How does a small protein grip a surface that mixes exposed strand edges, greasy valines and clusters of acidic side chains? That is the problem posed by this site on the non-heme iron oxygenase ferredoxin subunit from Actinomycetota.

Target sequence: MGADQVERGDVVEVRVDGCQLAIVRTQGDAYFAMDALCTHGRANLAEGFVDGDEIECPKHNGRFNVATGEAVAHPAKVSVRTHPCQVRDGRVEVQL

The starting minibinder has 66 residues, with two strands and a long, arginine-rich helix: DLYLNARAVTRRPGPDGSGDWVRLELYMEGMDESELRRLLRLRRRRKRRRRRRRRRRRAKKKKKKQ

Modelled complex:
């Protein structure tokens, strides 16, 4: 996956090794990988909205920190799993 | 709804017994890279449009409650 295939302030879904992941590129040009299914409502975070270092769930007001997966605002209560993510040779890599 | 596939291009063992580093490639059958970029832009525009509609509805609800 070319790193420039994700716009700044956006998120895309990838499916690899049976996992559904959301790949986030922040406005500050940092990359993060999270499980795509948010914990409180089974919504797809890849359809959500990136806002600074947080991602907003598309169906609920839940927000999560993209680096830690920590639930930031009610109604989100349980963290989302994150995966180490880096850009190498212009391509996104995720540790699974 | 757009559904994009990714596949592992390469795998490298992580240090310290952690999981494998997996290099990803986004693809759709029969689609080149420029077409894929165009598709991702359209998807982003759709999401932004849905966000604007959602924010307008929430602002109207707040105004009615005051």
């Amino acid at each position: 996956m070319g790193a420039d295939q994700v716009e700044r302030g956006d998120v895309v879904e990838v499916r690899v090794d049976g996992c559904q992941l959301a790949i986030v590129r922040t406005q500050g040009d940092a990359y993060f990988a999270m499980d795509a299914l948010c914990t409180h409502g089974r919504a797809n975070l890849a359809e959500g909205f990136v806002d600074g270092d947080e991602i907003e769930c598309p169906k609920h007001n839940g927000r999560f920190n993209v680096a830690t997966g920590e639930a930031v605002a009610h109604p989100a209560k349980v963290s989302v799993r994150t995966h180490p993510c880096q850009v190498r040779d212009g391509r996104v890599e995720v540790q699974l | 709804d757009l559904y994009l596939n990714a596949r592992a291009v390469t795998r490298r063992p992580g240090p310290d017994g952690s999981g494998d580093w997996v290099r990803l490639e986004l693809y759709m059958e029969g689609m080149d890279e420029s077409e894929l970029r165009r598709l991702l832009r359209l998807r982003r525009r759709r999401k932004r449009r849905r966000r604007r509609r959602r924010r307008r509805r929430r602002a109207k609800k707040k105004k009615k409650k005051q």

All structures and binding outcomes here are computed rather than measured. Each mutant is built on the current lead and compared with it. Residues belong to the binder unless marked as the target's.

Problem: Is Y3A+R23L+E25D+K65N harmful or helpful to the complex?

Solution: Helpful, the prediction says, and it becomes the current lead. On the second strand, R23 formed salt bridges with target D89 and E93 but sat near positive target R88. Leucine packs against target R88, R91 and E93, plausibly relieving repulsion. D25 and L4 also gain hydrogen bonds to the target backbone, so no substitution earns sole credit.

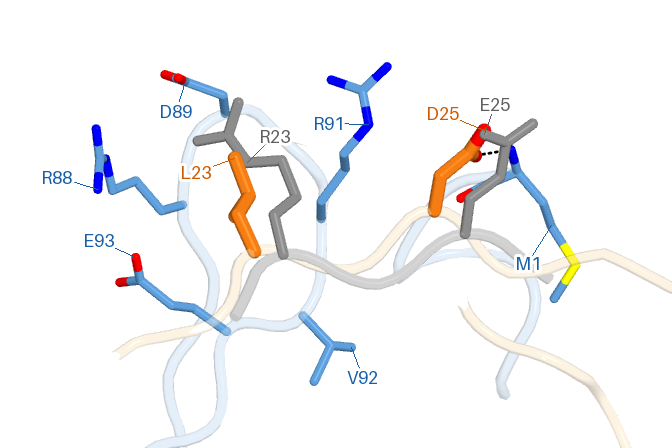
R23L and E25D near target M1, R88 and E93, with old side chains gray, new ones orange and target residues blue. Each close-up shows one of several predicted models, with close polar atoms joined by dashes; the text goes by what most predictions agree on, which may be fewer bonds.

Problem: Is A3K+L24F+D25P+E33Y bad news for binding?

Solution: Yes, predicted binding worsens, and no reliable complex emerges. L24 and D25 both hydrogen-bonded to the target backbone. Proline, lacking an amide hydrogen, may disrupt their strand, though the other substitutions could contribute.

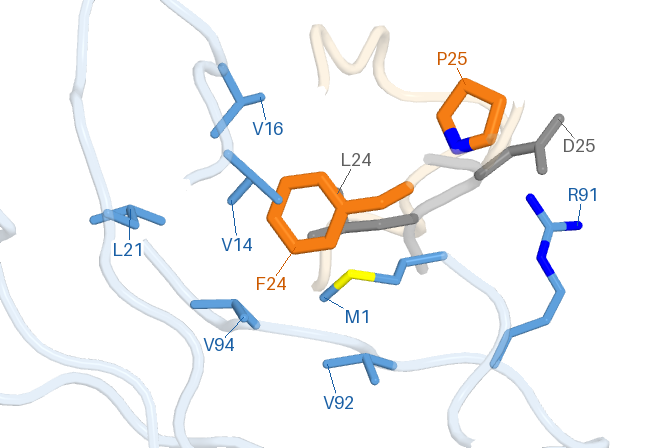
L24F and D25P near target M1, V16 and V92.

Problem: Any binding penalty from L26F?

Solution: None; it brings a large predicted bonus and becomes the current lead. Leucine touched target M1 and V14. Phenylalanine keeps both, reaches target G2 and V92, and adds a backbone hydrogen bond with target M1. The larger ring probably fills this hydrophobic patch better.

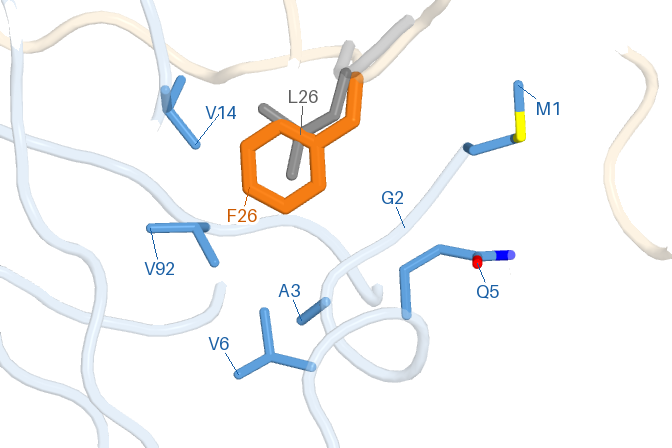
L26F among target M1, G2, V14 and V92.

Problem: Is binding preserved, improved or reduced following R12T+D32S?

Solution: Preserved in the prediction, so the current lead stays. First-strand R12 gives up both a salt bridge to target E93 and proximity to positive target R88, effects that may cancel. Loop position 32 only grazes target M1 either way.

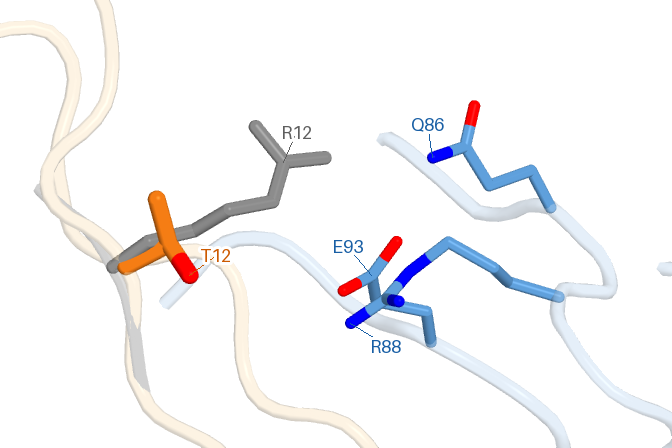
R12T near target R88 and E93.

Problem: Does A3R+R11I+L24E+D32H outperform the current lead?

Solution: No, its predicted binding is far worse. E24 keeps its backbone bond to target V92 but puts a charge against greasy target V16, which is probably costly. I11 loses the salt bridge to target D17, while R3 gains one to target E13 but approaches positive target R15.

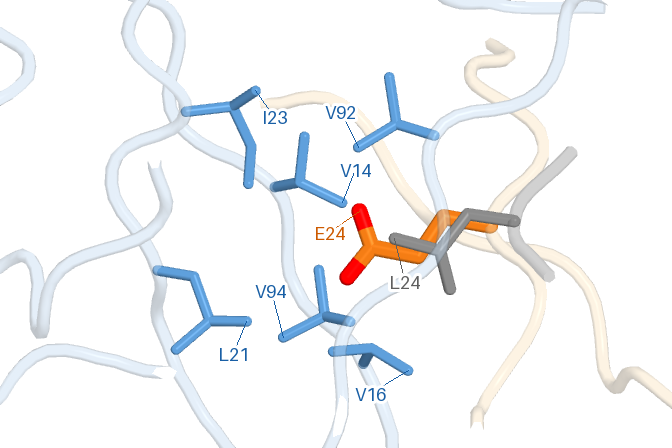
L24E among target V14, V16, V92 and V94.

Problem: What is the expected effect of W21N+R37S+R43Y+R54T?

Solution: It is expected to diminish binding greatly, leaving no dependable docking arrangement. W21 lay across target P84, Q86 and E93 through Q95, a span asparagine is unlikely to cover. The three helix arginines had formed salt bridges with target D4, E47 and E56, so blame may be shared.

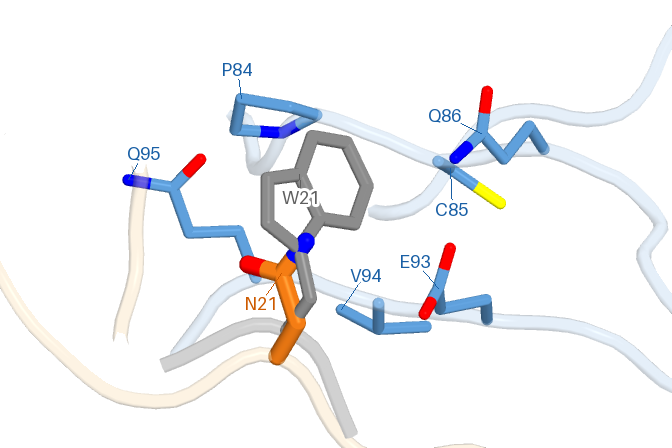
W21N near target P84, Q86 and Q95.

Problem: Does F26A+R43A+R48K+R51S help or harm the complex?

Solution: It does severe predicted harm, and the binder cannot be placed with confidence. Alanine removes the valuable F26 ring, while R51S removes an arginine that touched target F49 and paired with target D51 and E56. Either loss could matter.

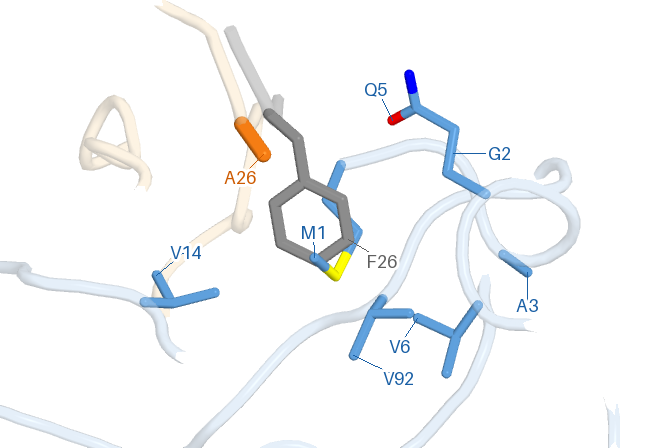
F26A among target M1, V14 and V92.

Problem: Would D1G+A8I be bad news for binding?

Solution: No, the prediction is good news, and this becomes the current lead. On the first strand, isoleucine reaches target V16, where alanine had no lasting contact. G1 gives up a hydrogen bond to target E47 but removes an acid beside it. Added packing, reduced repulsion or both could explain the gain.

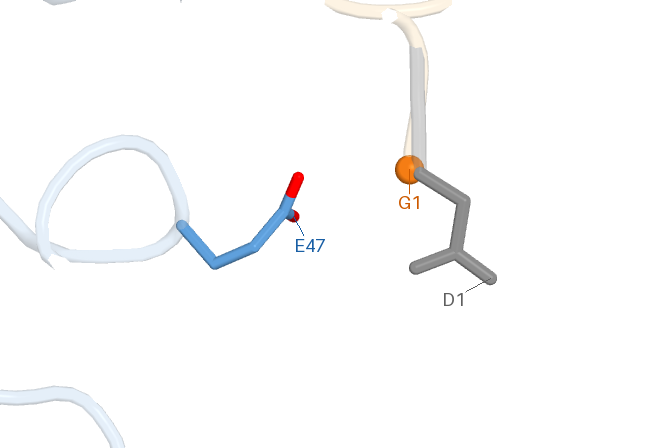
D1G beside target E47.

Problem: Does L4V+S34A+R58A+K63P carry a binding penalty?

Solution: None is predicted, and no bonus either. V4 packs against target V12 instead of V14, retaining backbone bonds to target E13 and R15. Helix positions 34 and 63 make no lasting target contact, and R58's salt bridge to target E56 appears dispensable here.

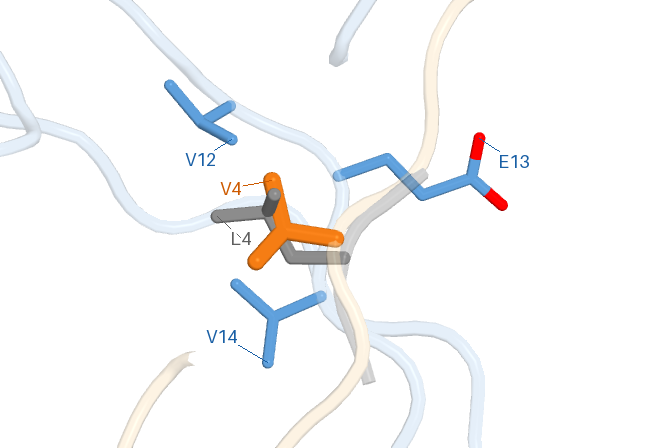
L4V beside target V12, E13 and V14.

Problem: Does N5D preserve, improve or reduce binding?

Solution: It preserves predicted binding and is not kept. Asparagine on the first strand only brushed target R15, whereas aspartate forms a salt bridge. The cost of pulling water from both charges may offset their attraction.

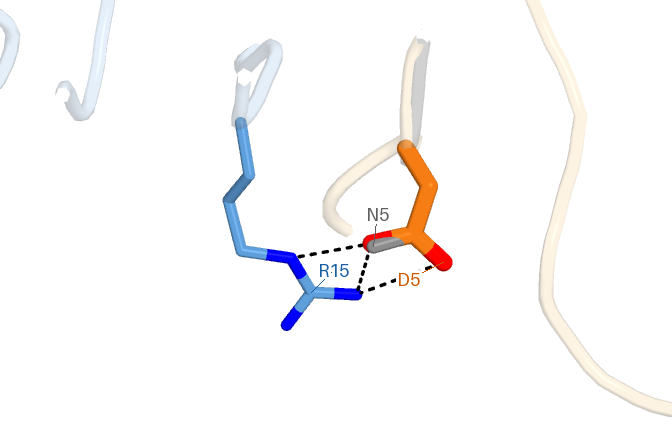
N5D beside target R15.

Problem: Is it fair to say L4M+W21Y+L23W+R54F beats the current lead?

Solution: No, it falls far behind in the prediction. Y21 retains only target Q95 from tryptophan's broad footprint, and W23 only target E93. M4 loses a backbone bond to target E13, and F54 loses the salt bridge to target E56. The interface thins in several places at once.

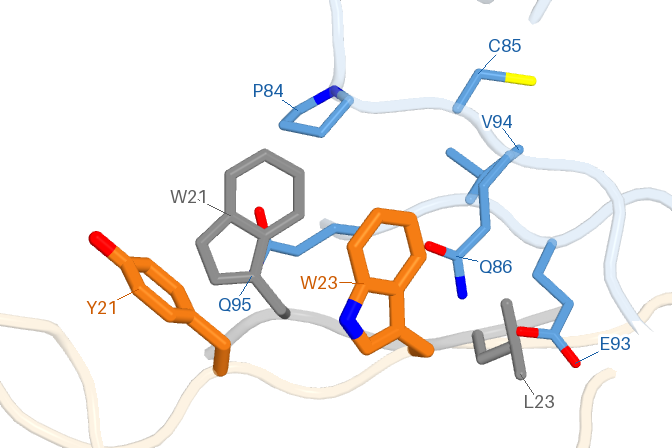
L23W and W21Y near target E93 and Q95, with the old binder laid onto the new pose.

Problem: What should we expect from N5D+K63P?

Solution: Essentially no change in computed binding. D5 again turns a glancing contact with target R15 into a salt bridge without evident benefit. Position 63 has no lasting target contact, and proline is perhaps tolerated because the helix is nearly over.

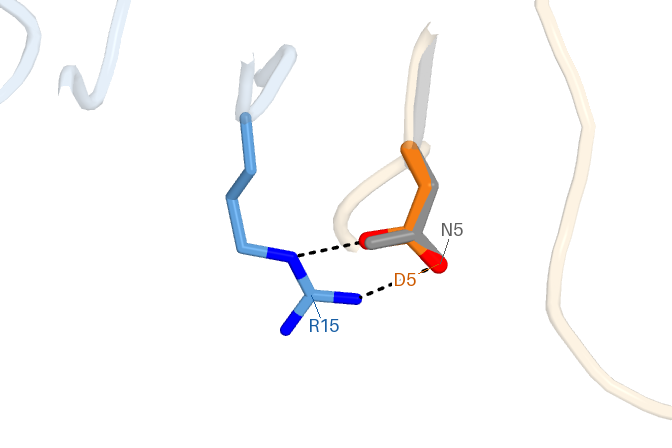
N5D next to target R15.

Problem: Is L36V+R43D helpful or harmful?

Solution: Neither; the prediction is roughly neutral. V36 still touches target M1. D43 loses arginine's bonds to target D10, V11 and A46 and sits near acidic target E47. That sounds costly, but new contacts from helix neighbors L40 and R44 may compensate.

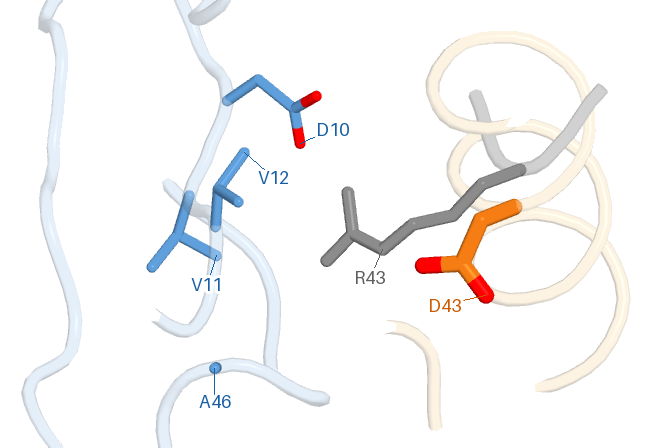
R43D near target D10, V11 and A46.

Problem: Does D20V spell bad news for binding?

Solution: Yes, predicted binding declines. This second-strand position keeps its backbone bond to target L96, while nearby loop bonds to target Q95 rearrange and some helix contacts shift. The contacts offer no clear explanation.

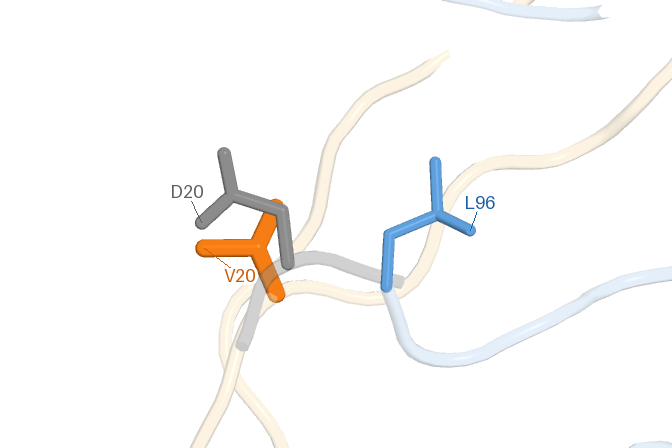
D20V beside target L96.

Problem: Is there a binding penalty for L36Y?

Solution: Yes, a penalty is predicted. Leucine on the helix rested against target M1, but tyrosine merely skims target Q5 and V12, and R37 also leaves target M1. Since valine kept that contact, the ring may be too bulky.

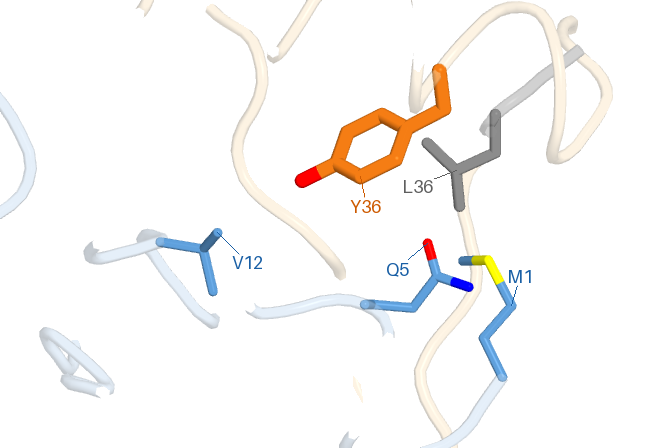
L36Y near target M1, Q5 and V12.

Problem: Is binding preserved, improved or reduced with L4V+D20I+V22L+R51T?

Solution: Sharply reduced, by prediction. I20 loses the backbone bond to target L96, the adjacent loop releases target Q95, and T51 loses a hydrogen bond to target V50. V4 and L22 keep their backbone pairing. Given D20V, position 20 is a reasonable suspect, though it is not isolated here.

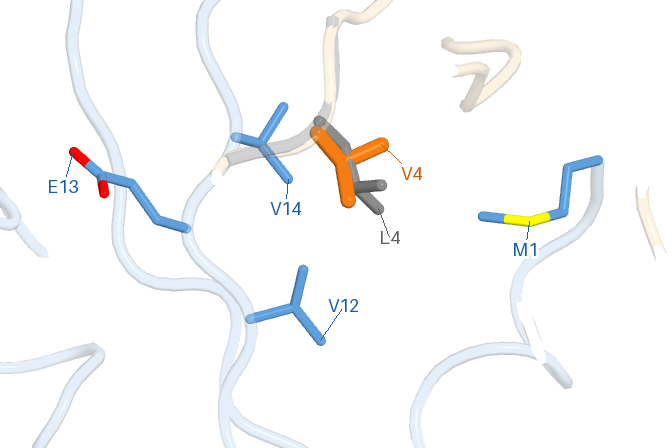
L4V near target V12, E13 and V14.

The best design carries Y3A+R23L+E25D+K65N, L26F and D1G+A8I. It has a confidently modelled interface and is predicted to bind far better than the start.

Final sequence: GLALNARIVTRRPGPDGSGDWVLLDFYMEGMDESELRRLLRLRRRRKRRRRRRRRRRRAKKKKKNQ

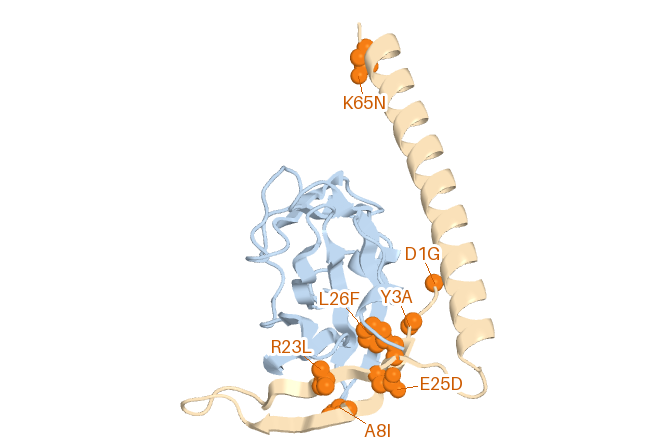
The final complex, target pale blue and binder pale orange, with side chains that differ from the start as orange spheres.

What does this target want? The predictions favor backbone pairing on two fronts: binder positions 4 and 6 with target E13 and R15, and positions 20, 22, 24 and 26 with target L96, V94, V92 and M1. On that framework they favor hydrophobic side chains, most clearly phenylalanine at 26. Combined substitutions also support tryptophan at 21, leucines at 23 and 24, and isoleucine at 8.

Along the helix, a modest aliphatic residue suits position 36, and arginines at 51 and 54 appear worth keeping near target F49 and E56, although individual salt bridges elsewhere often make little difference. The predictions argue against replacing D20 with a beta-branched hydrophobic residue, against tyrosine at 36 and, less directly, against charge at 24 or proline at 25.